# Nanobody substitutions against RsfS

The target is the ribosomal silencing factor RsfS from Bacillota: MEDKVQLIVKACEDKIGKDIKIIELEKGRAIADYFIIVTGNTPNQTQAIADEVEKVAMENEIEVFSKEGYRDGNWILVDLGDIILHVFTPEFREYYDLERLWSK

The starting nanobody, numbered sequentially along the chain: QVQLVESGGGLVQAGGTLKLSCAASGSTFGIKYMAWYRQAPGKQRELVASIFRDVGTNYADSVKGRFTISKDNAENTLYLRMNSLKPEDTAVYYCKAVRFGGGRIYEYWGQGTQVTVSS

Structure prediction before any mutation:
């Protein structure tokens, strides 16, 4: 597991992110190497998680390519290149259920 | 601003094969999640299969191994190839798309296509 993944996980934990899951994507078929999936109980908390991740990424010279869905806060995507962070409220996480991706 | 149009439904015998299509048009930039849902008479609409950015696929347990979701980005078309069809697969099949437009998320549904599997 890359040090970069652990850094992002730590940032999520620092903002009380819940149920953090790391999914290694199939090599050669994916636009990223990992998904990180985390829950914030409210749109304000998902925003706080995304903000902390962006801050930590910048501090560690990890490029943030985009941060989408932020204003709504129900499903925020933070594109870190080889890592894509998904920050969900509980209802959106259950509904979209990305955790059931194919194993490698 | 996104229109989804399903096609490819019909009547098929058990054990048969169908391929559903969902053509997306309009403001399709930013669509990152697409899915097939289905609703049988008297039942709630349920997820059948989903795909995130062409890489993250998810399937309902009842269709795993028999159905395959895929997407043609050049044609903005989502597919569901359905093999080994059973009468229990009879339902209206709906296409769903989720578009990320900057700070907002937009959800779109198609009108559905009927799949009927006879014994």
């Amino acid at each position: 597991m890359e040090d970069k993944v652990q850094l992002i996980v730590k940032a999520c934990e620092d903002k009380i992110g819940k149920d953090i899951k790391i999914i290694e994507l199939e090599k050669g078929r994916a636009i990223a190497d990992y998904f990180i999936i985390v829950t914030g109980n409210t749109p304000n908390q998902t925003q706080a998680i995304a903000d902390e991740v962006e801050k930590v990424a910048m501090e560690n010279e990890i490029e943030v390519f985009s941060k989408e869905g932020y204003r709504d806060g129900n499903w925020i995507l933070v594109d870190l290149g080889d890592i894509i962070l998904h920050v969900f409220t509980p209802e959106f996480r259950e509904y979209y259920d990305l955790e059931r991706l194919w194993s490698k | 601003q996104v229109q989804l149009v399903e096609s490819g439904g019909g009547l098929v015998q058990a054990g048969g094969t169908l391929k559903l299509s969902c053509a997306a048009s309009g403001s399709t930039f930013g669509i990152k999640y697409m899915a097939w849902y289905r609703q049988a008479p008297g039942k709630q609409r349920e997820l059948v299969a989903s795909i995130f950015r062409d890489v993250g696929t998810n399937y309902a347990d009842s269709v795993k191994g028999r159905f395959t979701i895929s997407k043609d980005n050049a044609e903005n078309t989502l597919y569901l190839r359905m093999n080994s069809l059973k009468p229990e697969d009879t339902a209206v099949y709906y296409c769903k798309a989720v578009r990320f437009g900057g700070g907002r998320i937009y959800e779109y549904w198609g009108q559905g296509t009927q799949v009927t599997v006879s014994s």

All structures and effects described here come from prediction, and no binding was measured.

## The patch around target W75

The first design changes the binder's Y to F at position 33 and F to L at position 52, and predicted affinity falls. F33 keeps the tyrosine's contacts, but L52 retains only target F35 and H86, losing W75 and L77. Leucine may be too small here, although binder Y37 also loses its hydrogen bond to target Y95.

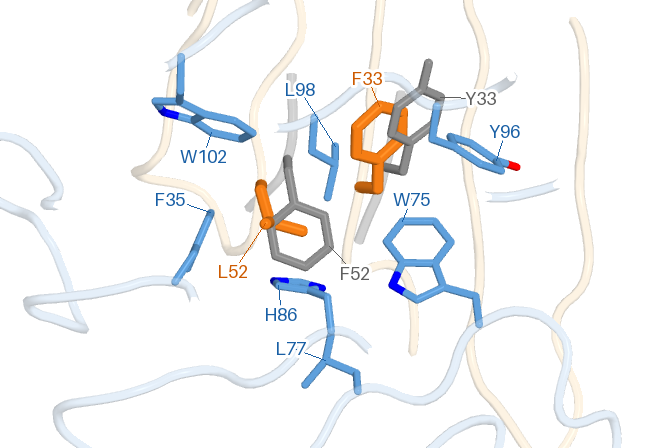
F to L at 52 and Y to F at 33 near target F35, W75 and Y96, with old side chains gray, new ones orange and target residues blue. Throughout, dashed lines are the polar contacts of just the one model drawn; the discussion ignores those that don't recur across predictions.

With V to F at position 98, predicted affinity falls sharply. The valine rests against target Y96, whereas the variant cannot be placed reliably, suggesting there is no room for a ring.

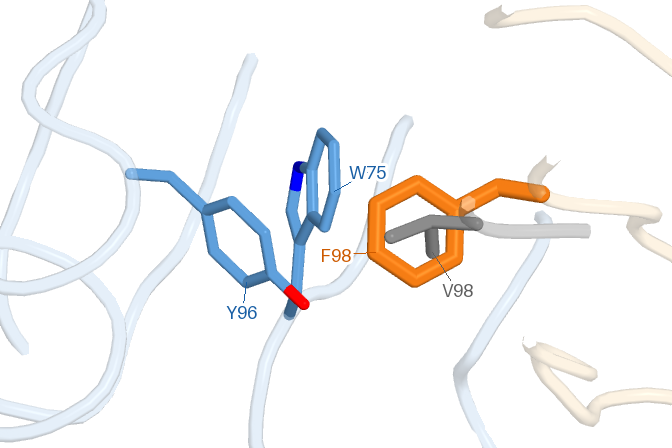
V to F at 98, beside target W75 and Y96.

## CDR2 and the flanking loops

Predicted affinity rises with G to L at position 56 and R to Y at position 104. G56 only grazes target L101, while leucine nestles among target L25, I31, F35 and W102, a natural hydrophobic match. Y104 gives up a salt bridge to target D72 but removes a positive charge near target R71 and lies against both. Either substitution could be responsible, and both enter the reference, the best design so far.

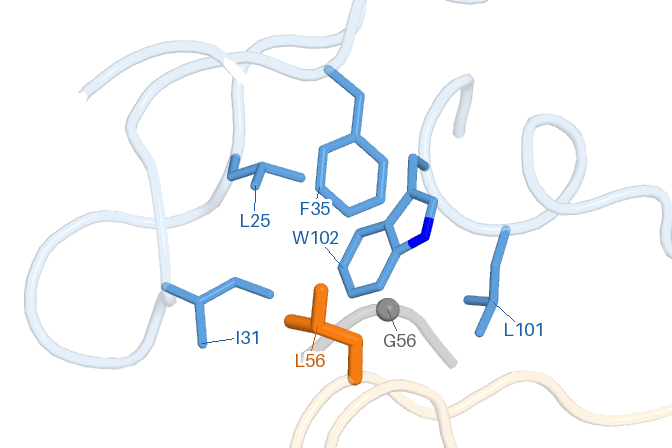
G to L at 56, among target L25, I31, F35 and W102.

Combining Y to L at position 33 with I to K at position 105 makes predicted affinity fall steeply. Both original side chains touch target W75, so losing a ring and adding a charge may spoil that hydrophobic packing. The variant's placement is too uncertain to tell.

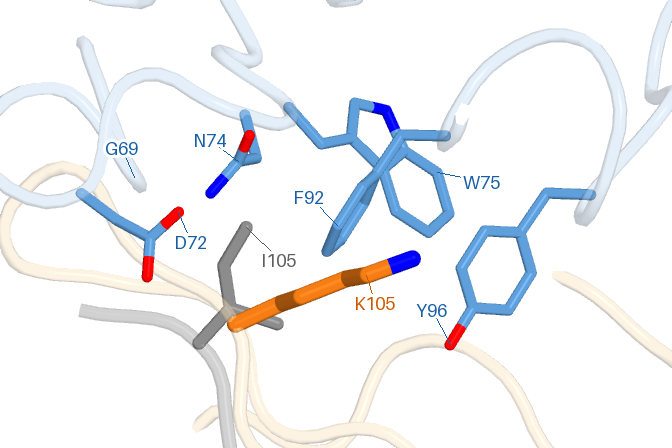
I to K at 105, overlaid on the earlier pose near target D72 and W75.

N to R at position 58 with G to I at position 103 also brings a large fall in predicted affinity. The nanobody docks differently: position 58 leaves target L101 for a salt bridge with target D79, and position 103 abandons the backbone of target R71 and D72. The new salt bridge apparently cannot compensate.

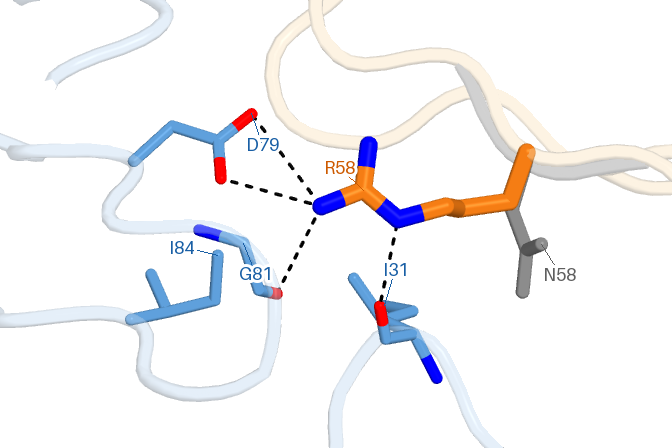
N to R at 58 near target I31, D79 and G81, with the old binder overlaid on the new pose.

For F to R at position 100 plus I to V at position 105, predicted affinity falls heavily and no dependable pose emerges. Binder F100 covers target E68, G69, W75 and L77, and I105 also touches W75, so the pair plausibly strips away nonpolar cover.

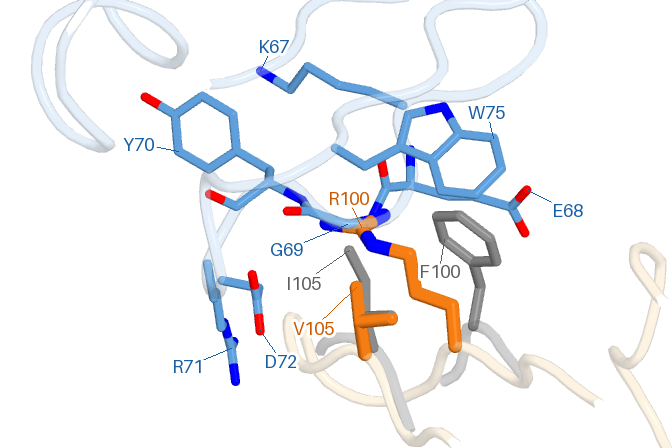
F to R at 100 and I to V at 105, overlaid on the earlier pose near target E68, D72 and W75.

Predicted affinity falls far with K to W at position 32 and Y to P at position 104. Tryptophan cannot reproduce the lysine's salt bridge to target E68, and proline constrains the backbone beside target R71 and D72. The docking is uncertain, leaving both explanations tentative.

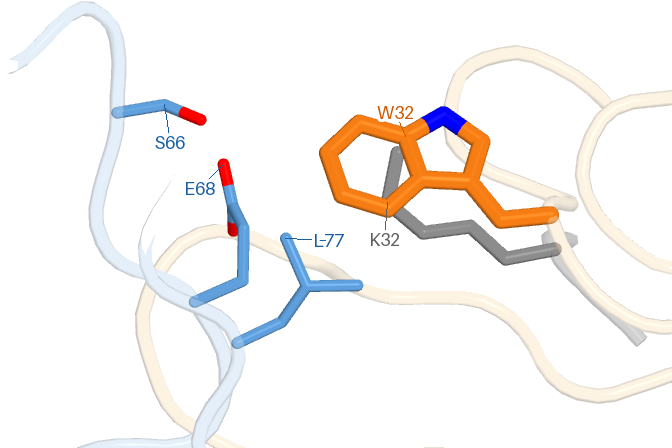
K to W at 32, near target S66, E68 and L77.

## The loop around target R71

On its own, Y to K at position 104 makes predicted affinity fall. Lysine keeps contact with target D72 but loses R71. A neutral ring probably suits that arginine better than another positive charge.

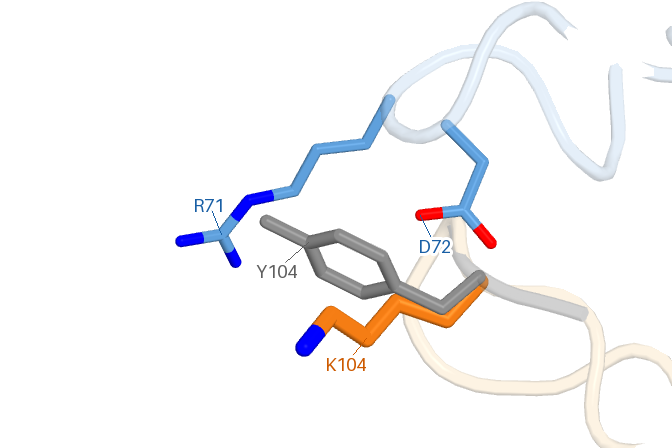
Y to K at 104, beside target R71 and D72.

The next design has Y to F at position 33 and N to F at position 58, and predicted affinity falls. F58 adds target W102 to its contact with L101, but F33 loses target L98, and binder Y37 parts from target Y95. The added bulk may unsettle neighbouring contacts, though neither substitution is isolated.

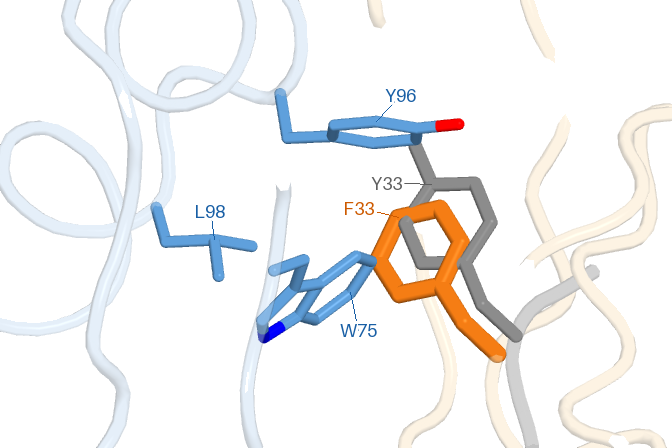
Y to F at 33, beside target W75, Y96 and L98.

G to P at position 103 and I to T at position 105 together make predicted affinity fall sharply. The backbone hydrogen bonds at 103 shift from target R71 and D72 to Y70 and R71. T105 bonds to D72 through its backbone but loses the isoleucine's packing on D72 and target W75, probably a poor trade.

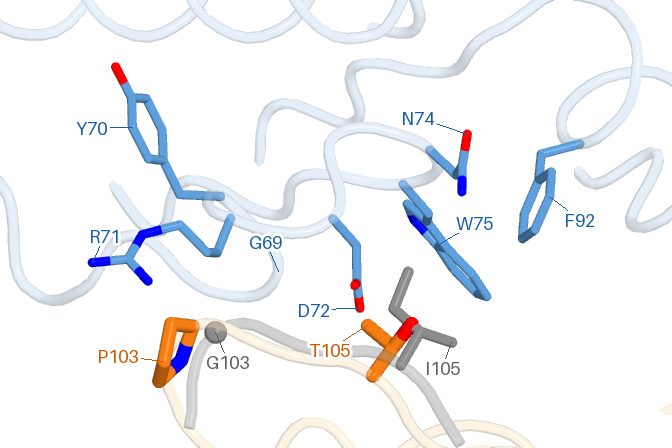
G to P at 103 and T replacing I at 105, near target Y70, R71, D72 and W75.

Predicted affinity falls with T to D at position 57 and G to R at position 103. Either residue at 57 only brushes target L101. R103 shifts its backbone bonding toward target Y70 and brings its charge close to target R71, where repulsion is plausible.

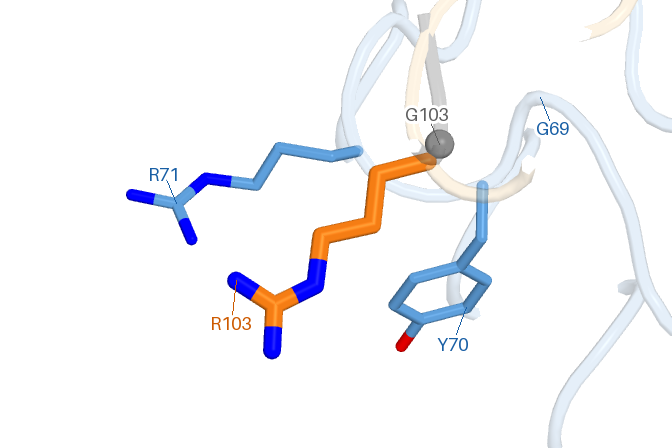
G to R at 103, near target G69, Y70 and R71.

## CDR2 beside target L101 and W102

With only N to G at position 58, predicted affinity rises, and this design becomes the reference. Position 58 now just skims target L101 and W102, while binder L47 gains contact with L101. Removing the side chain may let the surfaces settle closer, outweighing lost contacts between binder Y37 and target Y95 (a hydrogen bond) and between binder F52 and target W75.

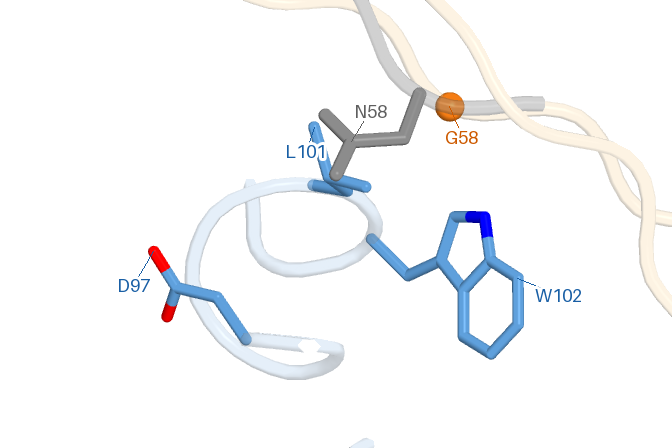
N to G at 58, near target D97, L101 and W102.

G to R at position 58 with Y to I at position 59 makes predicted affinity fall steeply. The nanobody reorients, with R58 again reaching target D79, while position 59 loses its faint contact with target L101. Both designs carrying R58 move, which implicates the arginine.

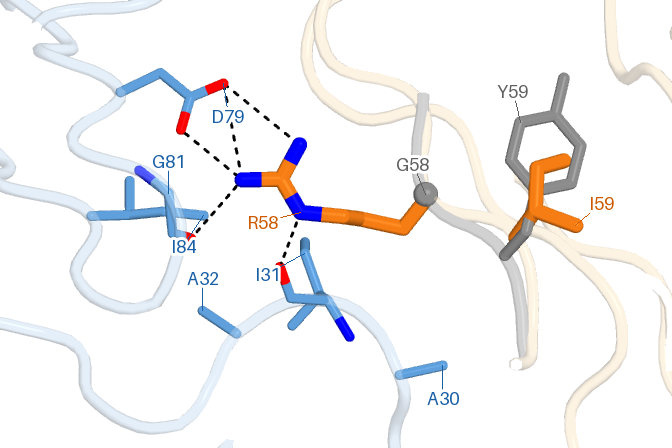
G to R at 58 and Y to I at 59 near target I31 and D79, with the old binder overlaid on the new pose.

A large fall in predicted affinity follows Y to T at position 33 and L to T at position 56. T33 loses target Y96 and hardly reaches W75. T56 bonds to the backbone of target I31 but leaves F35 and W102. Small polar side chains seem poor partners for these aromatic surfaces.

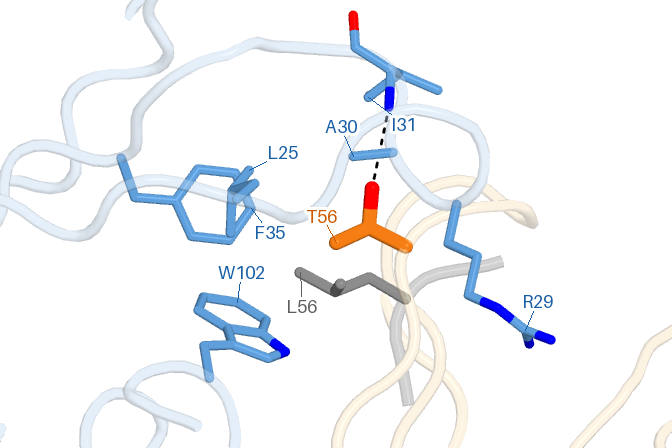
L to T at 56, near target L25, I31, F35 and W102.

With Y to W at position 33 and G to Y at position 103, predicted affinity falls. W33 additionally reaches target W102, and Y103 adds a backbone bond to target Y70 and leans on R71. However, binder I105 leaves target W75 and binder F100 leaves target G69, so CDR3 may sit less well.

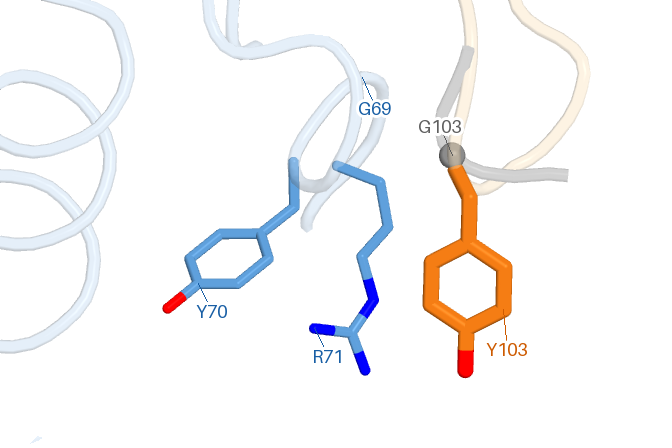
G to Y at 103, near target G69, Y70 and R71.

## Target E68 and the neighbouring loops

K to R at position 32 and Y to S at position 59 make predicted affinity rise, and both join the reference. R32 keeps the salt bridge to target E68 and adds packing on L77, while position 59 remains marginal to target L101. Arginine's broader end may explain the gain, but serine could contribute.

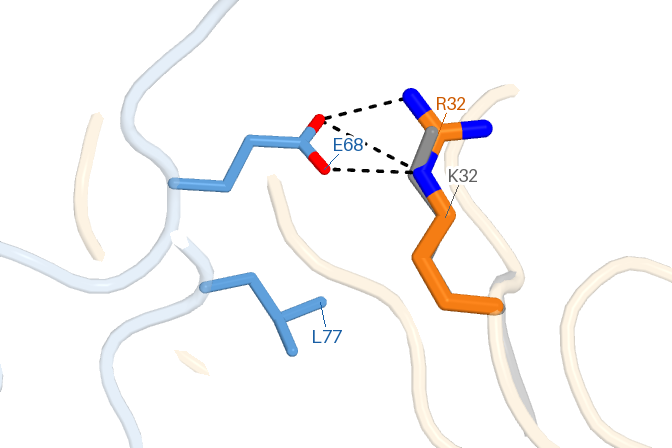
K to R at 32, beside target E68 and L77.

Predicted affinity falls heavily with R to Y at position 32 and L to N at position 56. Y32 reduces the salt bridge with target E68 to a hydrogen bond and loses target L77. N56 trades target L25, F35 and W102 for A30. Both charge pairing and hydrophobic burial appear to suffer.

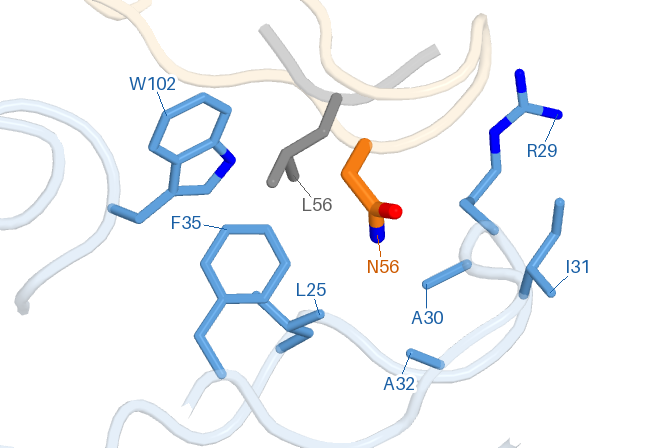
L to N at 56, near target L25, A30, F35 and W102.

For G to M at position 58 with I to P at position 105, the fall in predicted affinity is large. M58 presses on target L101 and W102, and P105 retains the isoleucine's partners. Yet binder T57 loses its backbone bond to W102, and binder Y33 loses target W75, suggesting crowding or backbone strain.

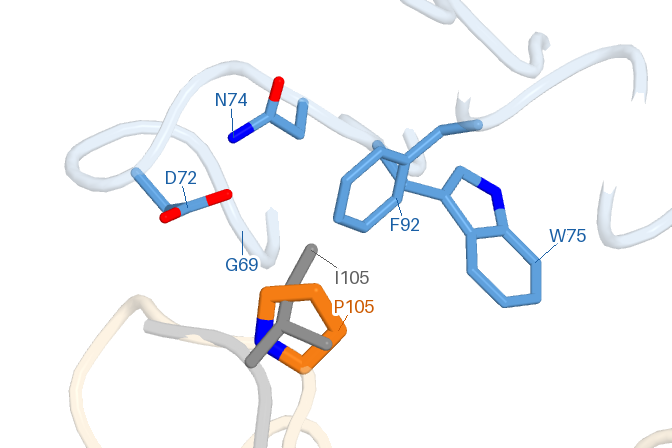
I to P at 105, near target D72 and W75.

G to M at position 103 with E to N at position 107 makes predicted affinity fall sharply. M103 keeps the backbone bonds and adds packing on target R71, and N107 still bonds to target Y96. Binder I105 leaves target W75 and binder T57 loses its bond to target W102, but the contacts explain the size of the fall poorly.

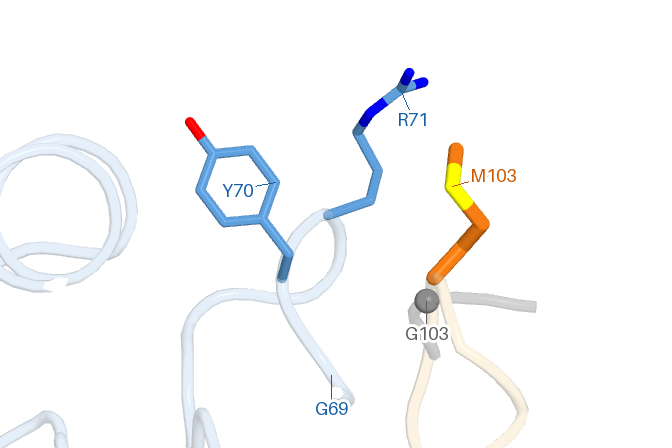
G to M at 103, near target G69, Y70 and R71.

## The whole interface

The best design carries K to R at 32, G to L at 56, N to G at 58, Y to S at 59 and R to Y at 104. Its interface is confidently modelled, and its predicted affinity is far above that of the start.

Its sequence is: QVQLVESGGGLVQAGGTLKLSCAASGSTFGIRYMAWYRQAPGKQRELVASIFRDVLTGSADSVKGRFTISKDNAENTLYLRMNSLKPEDTAVYYCKAVRFGGGYIYEYWGQGTQVTVSS

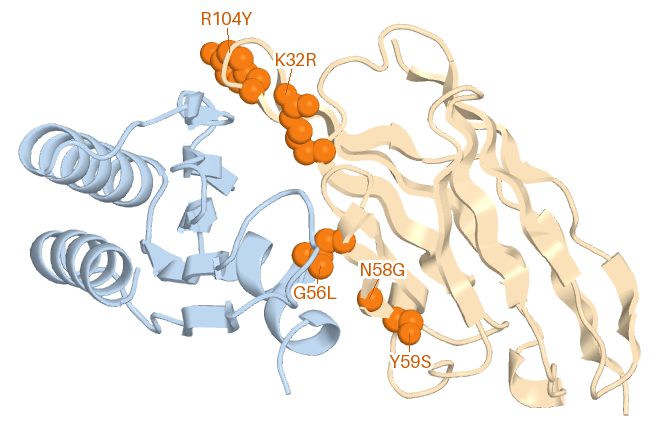
The final complex, with the target pale blue, the binder pale orange and substituted side chains as orange spheres.

The predictions favor hydrophobic cover for this target's aromatic surface. Binder Y33, F100 and I105 surround target W75, compact V98 meets target Y96, and F52 and L56 engage target F35 and W102. Polar contacts complete the interface: binder R32 and R53 pair with target E68, and binder K96 and E107 bond to target Y96. Neutral, aromatic binder Y104 suits target R71, and glycine is favored at binder positions 58 and 103.

The predictions argue against bulk at binder positions 58, 98 and 103, small polar residues at 33 and 56, losing the positive charge at 32, and adding positive charge at 100 or 103 to 105. Most substitutions come in pairs, so the firmest single-position evidence supports G58, V98 and Y104.